The surface that this binder covered on Immunity protein 49, from Actinomycetes, was a mostly helical patch with an exposed tryptophan, small nonpolar side chains and several acidic residues, flanked by loops.

Target sequence: MRTRAAHVDRHEYPTGDVPDTLEALGETADWIVDEFAGSPVLRPQALSTTLALAQQRCALDPRAAEFATWEAWVTAMQTGSALFAAATAPAGGSVTCRIKDRERVVPATGPEAHLNAGTWVTAFYLAMVCRANDRLRRLAEVPVSLLRGSGAVFDEYVYAWVGALQSFWLGRRDLGDRLVAAVDETAPEVRRHTDADADLVSQLLYPPMMLLYRVVRHDSAAFGTALTDALRRHRAYWTADEGRATSADGLVALGPLAMACLAHDQGLTVEVESDYLPRALLDRSWVGEYDT

The starting design, a 90-residue minibinder, met this surface with its first and third helices: MKKKSKKELEEILEEFQEKLDKLRKKAKDFFDKNESHDEVAEELEKLMKEFVKKFEKQAKKMKNKKAKKILMFLAFFIMKELESLVKMFM

Backbone model:
């Protein structure tokens, strides 16, 4: 039994139906990926479906030790990246993107509602977890104006956070200003959607910002403390009611995991243990074993 | 899943996406003008009821357990998107 304060147990998740769910989700994901280049109707479902498959695999493989689990996470990352590559491709043109085992020629789409700041952040986190540097560079170059042009409505702190992630990845000098702006703009008096789910902001959206700050300061102890806090907030959010507790969305703390992967690769000691942070994803166990 | 079932599901998804896109544009216009969103909320509730009815009708036609699960996943992801849109107006 562990006695260290730095451990966060993943909440219990019903696994009885997971094998059947994986089979059906796998078929659904294969269908949508096969139609990704040719179907504007199915393409918007690609990221949500492939991410759900990756999350469900972690119900039975909480350490992400299986190669098939790695493949699922890479596929989710690839669909997220491909959506934004298509959105930024010149009008009337196309872009070639690898998804699963083949290169796919995807027509340019321009901005679309599902290609918003929230989706971009998810895609960026996935690329960080998969160590997909070419995808991260491409995502970092997506103009914030494209995300604003999606038509989705977000508070400004979300766009400040996108900008901070982009500035971090591109090595821009304004990272500090953008990170401060993102944090300051989560304050209730600044947010335009003051009746937005306050738990969502405080427990899921804010903690990765503090984690990035601790990575930038290169402080392993402060990072570990912030990571433990982020995982406790994640657990609190996803166990607040039965609907959340039975959602696969809560099985992996994607934002904290992305920051832990970054910290690990930057040489910080990441001693917090949790199945919310699948060990093989954090440790790079499968990186290089499947083309990203 | 059978080709006929895939086509029927794609038609349902396309219809829903078109209606949802119209609502998103209307919602953005109201938000940009700092106007009431009561009308958009009413239209969204109507769309949710319409989608549930179409989903239930299609699910009753499907005898294949796996095909039903596939339909349930796609409907679930669309309903999550609807729930997110409702939260923007709450």
């Amino acid at each position: 039994m562990r006695t260290r304060a730095a451990h966060v147990d993943r909440h219990e998740y019903p696994t009885g139906d997971v094998p059947d769910t994986l089979e059906a989700l796998g078929e659904t994901a294969d269908w949508i990926v096969d139609e990704f280049a040719g179907s504007p109707v199915l393409r918007p479902q690609a990221l949500s479906t492939t991410l759900a498959l990756a999350q469900q695999r972690c119900a039975l493989d909480p350490r992400a030790a299986e190669f098939a689990t790695w493949e699922a996470w890479v596929t989710a990352m690839q669909t997220g990246s491909a959506l934004f590559a298509a959105a930024t491709a010149p009008a009337g043109g196309s872009v070639t993107c690898r998804i699963k085992d083949r290169e796919r020629v995807v027509p340019a789409t321009g901005p679309e509602a599902h290609l918003n700041a929230g989706t971009w952040v998810t895609a960026f986190y996935l690329a960080m977890v998969c160590r997909a540097n070419d995808r991260l560079r491409r995502l970092a170059e997506v103009p914030v104006s494209l995300l604003r042009g999606s038509g989705a409505v977000f508070d400004e702190y979300v766009y400040a956070w996108v900008g901070a992630l982009q500035s971090f990845w591109l090595g821009r000098r304004d990272l500090g200003d953008r990170l401060v702006a993102a944090v300051d703009e989560t304050a209730p008096e600044v947010r335009r959607h003051t009746d937005a789910d306050a738990d969502l902001v405080s427990q899921l959206l804010y903690p990765p910002m503090m984690l990035l700050y601790r990575v930038v300061r290169h402080d392993s102890a402060a990072f570990g403390t912030a990571l433990t806090d982020a995982l406790r907030r994640h657990r609190a959010y996803w166990t607040a009611d039965e609907g959340r507790a039975t959602s696969a969305d809560g099985l992996v703390a994607l934002g904290p995991l992305a920051m832990a992967c970054l910290a690990h690769d930057q040489g910080l000691t990441v001693e917090v243990e949790s199945d919310y942070l699948p060990r093989a994803l954090l440790d790079r166990s499968w990186v290089g074993e499947y083309d990203t | 899943m059978k080709k006929k079932s895939k086509k029927e599901l794609e038609e349902i998804l396309e219809e829903f996406q078109e209606k949802l896109d119209k609502l998103r544009k209307k919602a953005k216009d109201f938000f940009d003008k700092n106007e009431s969103h009561d009308e958009v909320a009413e239209e969204l509730e109507k769309l949710m009821k319409e989608f549930v009815k179409k989903f239930e009708k299609q699910a009753k036609k499907m005898k294949n357990k796996k095909a039903k699960k596939i339909l349930m996943f796609l409907a679930f992801f669309i309903m999550k998107e609807l729930e997110s849109l409702v939260k923007m107006f709450m």

All structures and outcomes here were computed, with no binding measurements behind them. Each step altered the template, the best design up to that point. Swapped residues always belong to the binder.

## Step 1: Q17L

Q17, in helix 1, hydrogen-bonded to the backbone of target V41. When Q17L was modeled, the complex was destabilized, so the template stood. Leucine still touched V41, but its side chain cannot form a hydrogen bond, which probably explained the loss.

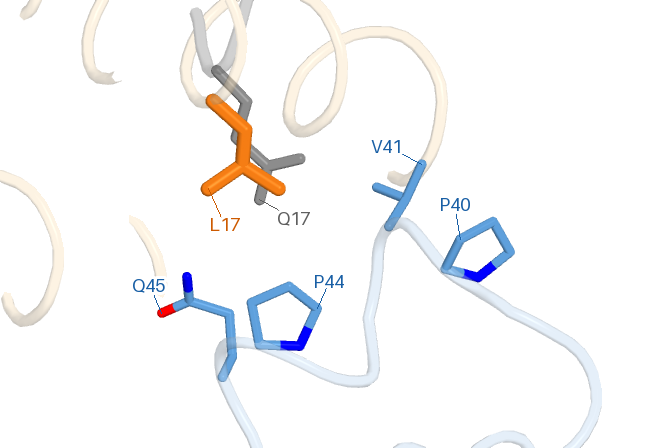
Q17L near target V41, P44 and Q45, with the old side chain gray, the new one orange and target residues blue. These views use one predicted model apiece and draw its polar contacts as dashes; only those that persist from model to model count as bonds in the text.

## Step 2: K69Y, L74T, F77Y

In helix 3, K69 touched target A24, L74 touched T28, and F77 lay against L25, S48, T49 and A52. The triple-swap form was predicted to grip far less tightly and was dropped. It could not be placed reliably on the target. Added hydroxyls may have suited this close-fitting face poorly, but no single swap could be blamed.

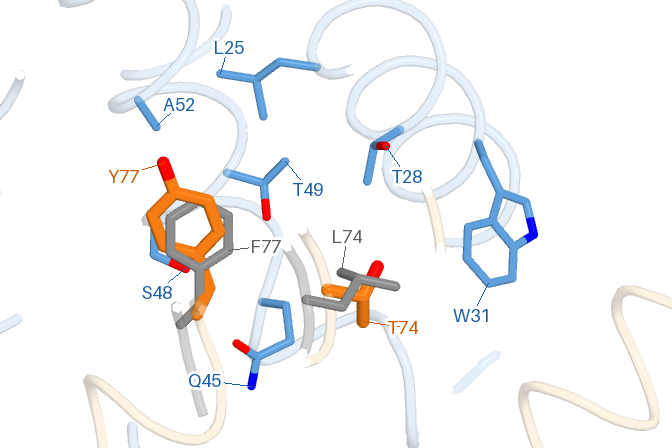
F77Y and L74T near target L25, T28, S48, T49 and A52.

## Step 3: F73S

F73 covered target T21, A24 and L25. The binder was changed by F73S, and predicted binding was impaired, leaving the template as it was. Serine only grazed target L25 and T28, and was probably too small and polar to cover this patch.

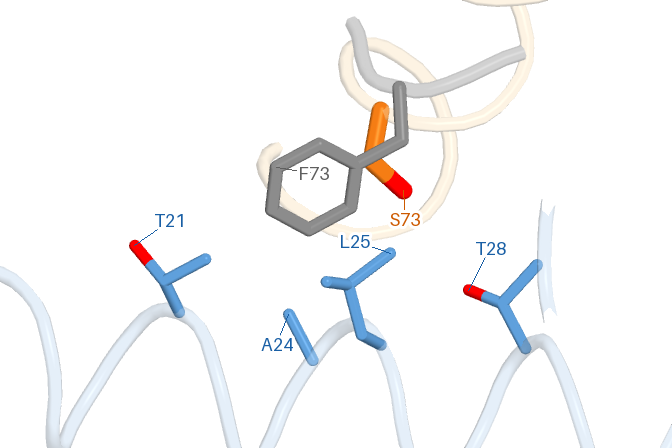
F73S beside target T21, A24, L25 and T28.

## Step 4: K66Q

K66 touched target A24 and formed salt bridges with E23 and E27. K66Q gave essentially no change in predicted binding and was not adopted. Glutamine hydrogen-bonded to target E27, suggesting that a neutral polar group could stand in for the charge.

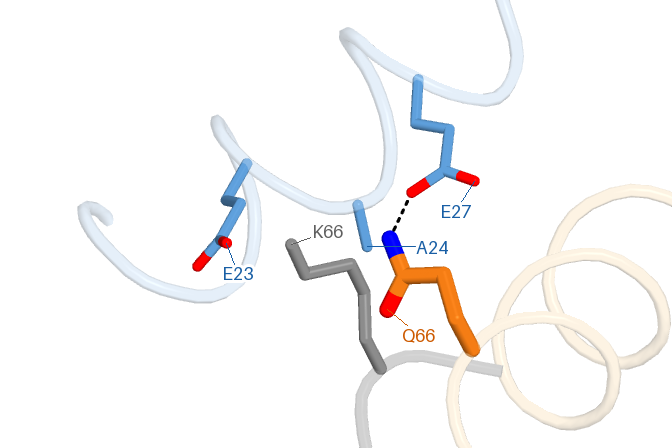
K66Q beside target E23, A24 and E27.

## Step 5: K69N

K69 rested against target A24. When K69N was modeled, the complex was stabilized, and this design became the template. Asparagine kept the A24 contact, and the changes appeared elsewhere. Binder K6 gained a salt bridge to target E35 and binder E10 a hydrogen bond to target S39, while binder K66 left target E23 and A24. The shorter side chain may have let the binder settle differently.

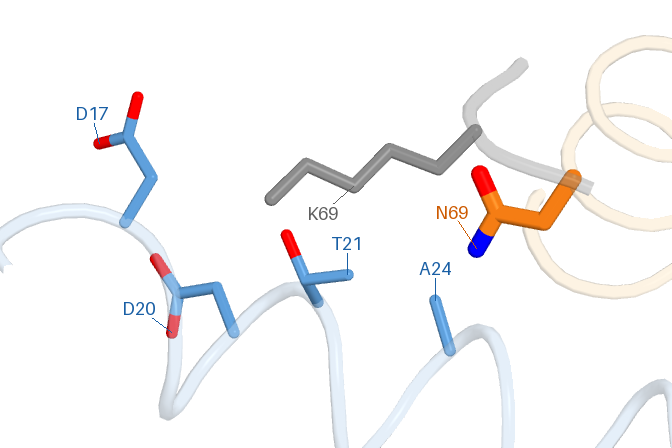
K69N near target D17, D20, T21 and A24.

## Step 6: E10D

E10 hydrogen-bonded to target S39 and lay against V41 and L42. The E10D form was predicted to grip far less tightly and was discarded. No dependable binding arrangement emerged. Aspartate keeps the charge but is one carbon shorter, so reach probably mattered here.

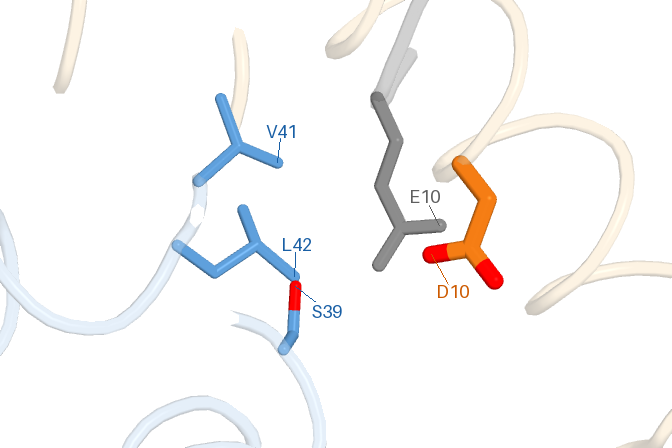
E10D, overlaid on the earlier design's pose, near target S39, V41 and L42.

## Step 7: E10K, F31Y, F73V

E10 met target S39, V41 and L42, F31 touched V153 and H193, and F73 covered A24, L25 and T28. The binder was changed at all three, and a large enhancement of predicted binding followed, giving a new template.

K10 kept the glutamate's contacts, reached target W31 and formed a salt bridge with target E35. Y31 kept the ring contacts and hydrogen-bonded to target D155, with a backbone hydrogen bond to R192 as well. V73 covered the same residues as phenylalanine, suggesting that a compact nonpolar group sufficed where serine had not. The swaps came together, so their shares of the gain were unknown.

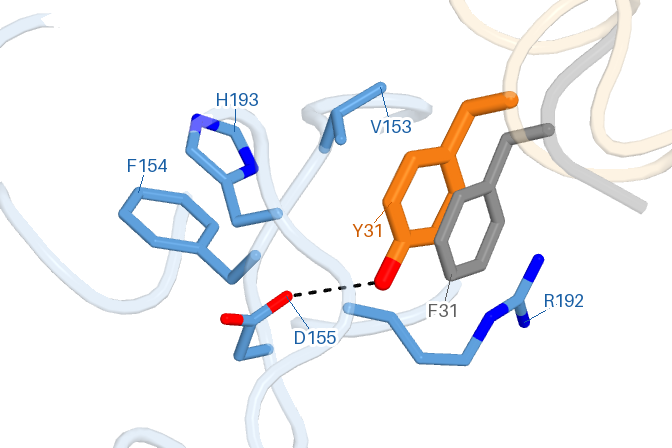
F31Y among target V153, D155, R192 and H193.

## Step 8: K6V, L13M, F77Y

K6 touched target W31 and paired with E35, L13 brushed V41, L42 and Q45, and F77 lay against L25, S48, T49 and A52. The three swaps gave a worse predicted binder, which was set aside. V6 kept W31 but lost the salt bridge, M13 remained marginal, and Y77 retained only A52. Binder Q17 also lost its hydrogen bond to target V41. Any of these losses could have contributed.

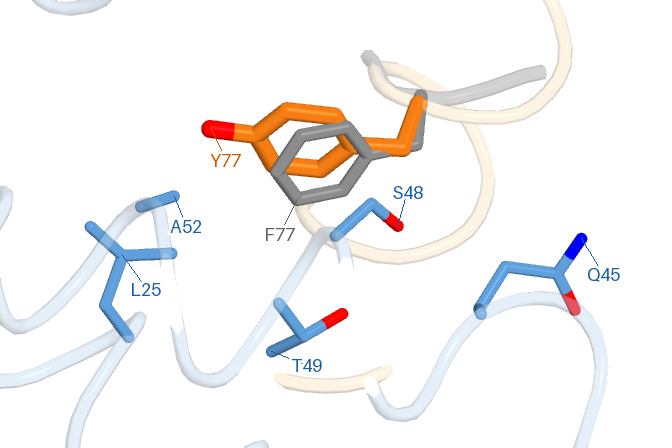
F77Y near target L25, Q45, S48, T49 and A52.

## Step 9: S84D

S84, in helix 3, had no lasting contact with the target. When S84D was modeled, the complex was about as stable as before, and the template kept its serine. Aspartate found no partner either, which likely explained the indifference.

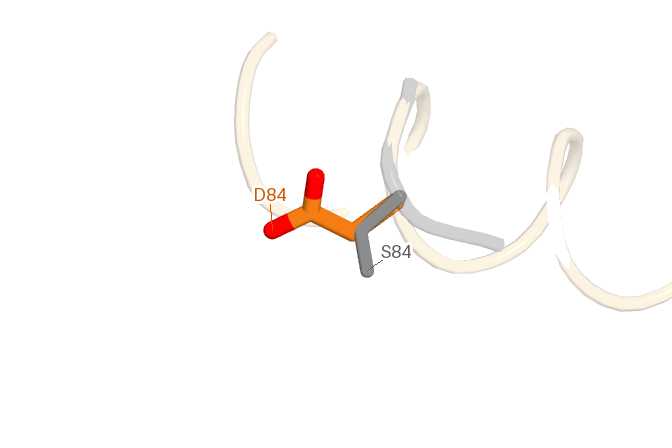
S84D, with no target residue close enough to be drawn.

## Step 10: R24Y, D38K, I78V

R24 touched target A113, while D38 in helix 2 and I78 in helix 3 made no consistent contact. This form was predicted to grip more tightly and became the template. Y24 lay against target A152, V78 grazed Q45, and K38 stayed clear. Binder N34 gained a hydrogen bond to target R192, and binder L74 a backbone hydrogen bond to target Q45. A ring may have suited the small residues of that loop, though its effect was not isolated.

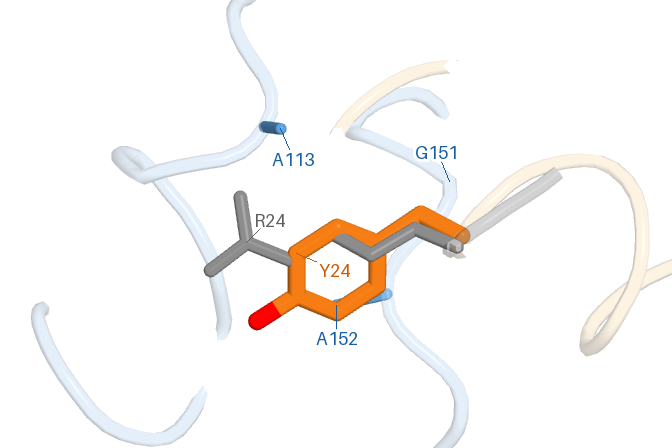
R24Y beside target A113, G151 and A152.

## Step 11: K28L

K28 lightly touched target G151 and V153. The binder was changed by K28L, and predicted binding suffered, so lysine stayed. Leucine settled against V153, but binder Y31 lost its backbone hydrogen bond to target R192. The new contact may have come at the expense of its neighbor's fit.

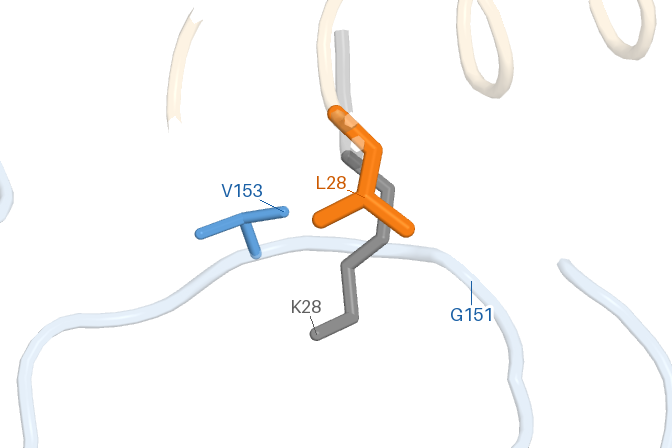
K28L beside target G151 and V153.

## Step 12: L13V, F16L, E35V

L13 skimmed target V41, L42 and Q45, while F16 and the binder's own E35 had no regular target partner. These swaps gave a much worse predicted binder and were dropped. Only V13 touched the target, at V41. Binder K6 lost its salt bridge to target E35, and binder K10 lost target S39 and V41. Smaller side chains may have shifted helix 1.

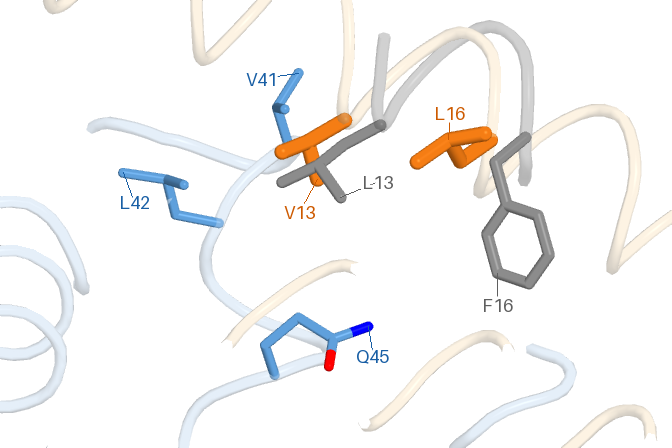
L13V and F16L near target V41, L42 and Q45.

## Step 13: Y24W, H37D, V73L

Y24 touched target A152, H37 brushed H193, and V73 covered A24, L25 and T28. When these swaps were modeled, the complex was greatly destabilized, and the template stood. The binder's position was too uncertain to explain the result. Bulk at 73 was an unconvincing cause, since phenylalanine had fitted there earlier.

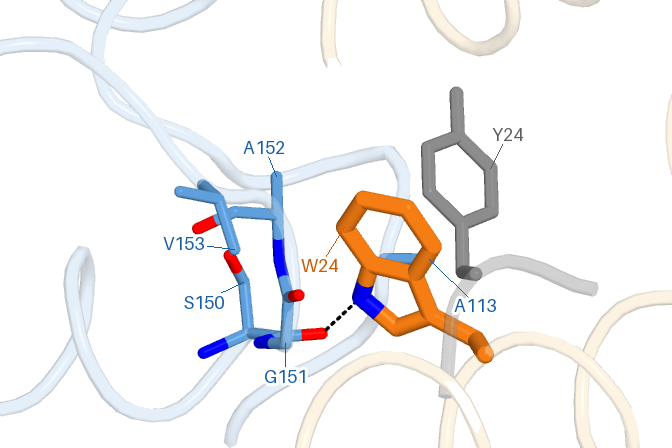
Y24W near target A113, G151, A152 and V153.

## Step 14: K66L, I70Q, V78A

K66 touched target E27, I70 lay against E27, T28 and W31, and V78 grazed Q45. This form was predicted to grip far less tightly and was not kept. No trustworthy complex resulted. Putting a nonpolar group beside a glutamate and a polar one beside tryptophan may have mismatched both sites.

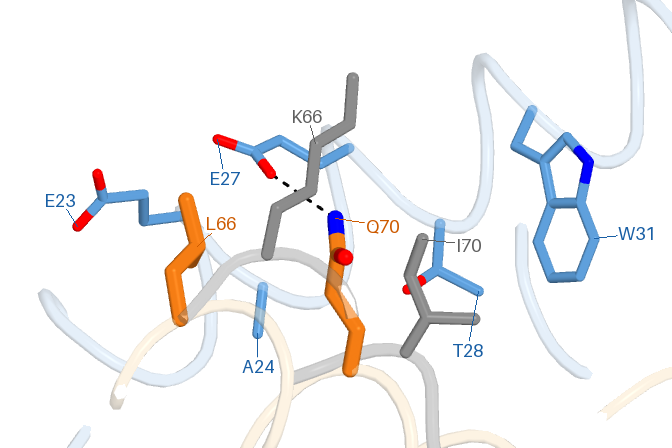
I70Q and K66L near target E23, E27, T28 and W31.

## Step 15: M1P, N34D, K66T

M1 touched target W31, N34 hydrogen-bonded to R192, and K66 touched E27. The binder was changed at these three sites, and predicted binding weakened, so the template remained. D34 formed a salt bridge with R192 and T66 hydrogen-bonded to E27, but P1 left W31. Binder K6 also lost its pairing with target E35, and binder L74 its bond to target Q45. These losses apparently outweighed the gains.

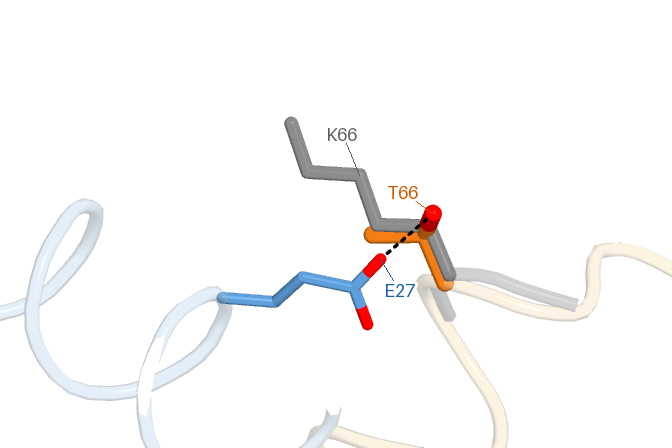
K66T beside target E27.

## Step 16: L9F, L13H, Y24V

L9 touched target W31, L13 brushed V41, L42 and Q45, and Y24 touched A152. The three swaps gave a much worse predicted binder and were discarded. F9 kept W31, H13 hydrogen-bonded to Q45 and the V41 backbone, and V24 met A113 and G151. However, binder K6 lost its bridge to target E35, and binder K10 lost target S39 and L42. As in step 12, the new bonds and contacts probably could not offset a disturbed helix 1.

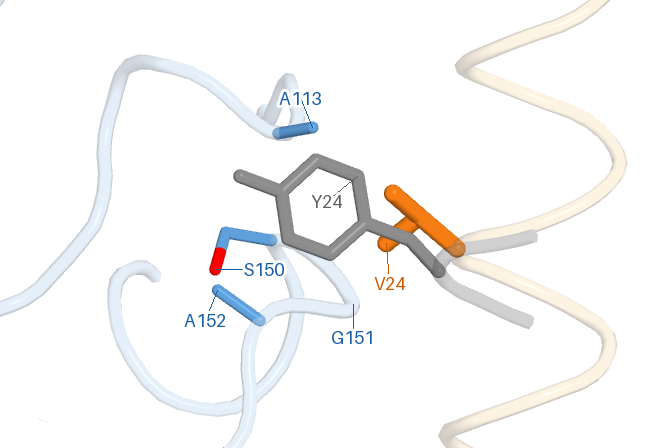
Y24V near target A113, G151 and A152.

## What this target wants

The best design came from step 10 and was predicted to bind far better than the start. It carried E10K, R24Y, F31Y, D38K, K69N, F73V and I78V: MKKKSKKELKEILEEFQEKLDKLYKKAKDFYDKNESHKEVAEELEKLMKEFVKKFEKQAKKMKNKKAKNILMVLAFFVMKELESLVKMFM

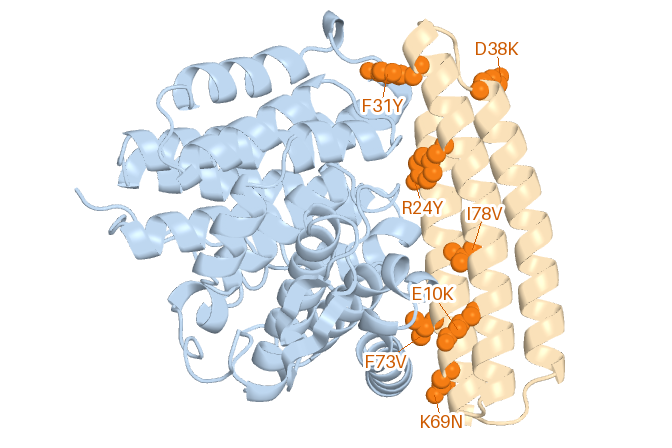
The whole final complex, with the target pale blue, the binder pale orange and side chains that differ from the start as orange spheres.

On helix 1, the predictions favored lysines at binder positions 6 and 10 facing target E35, nonpolar cover for target W31, and glutamine at 17 to bond with the target's V41 backbone. Binder tyrosines at 24 and 31 met the target's loops, the latter bonding to D155.

On helix 3, they favored asparagine at 69 and nonpolar side chains at 70, 73 and 77 along target A24, L25, T28 and A52. Binder position 66 accepted lysine or glutamine beside target E27.

The predictions disfavored leucine at binder positions 17 and 28, aspartate at 10 and serine at 73. Tyrosine at 77 and replacements for L13 also fared poorly, though only alongside other swaps. New contacts were generally not worth having when they cost the existing bonds to target E35, S39 or R192.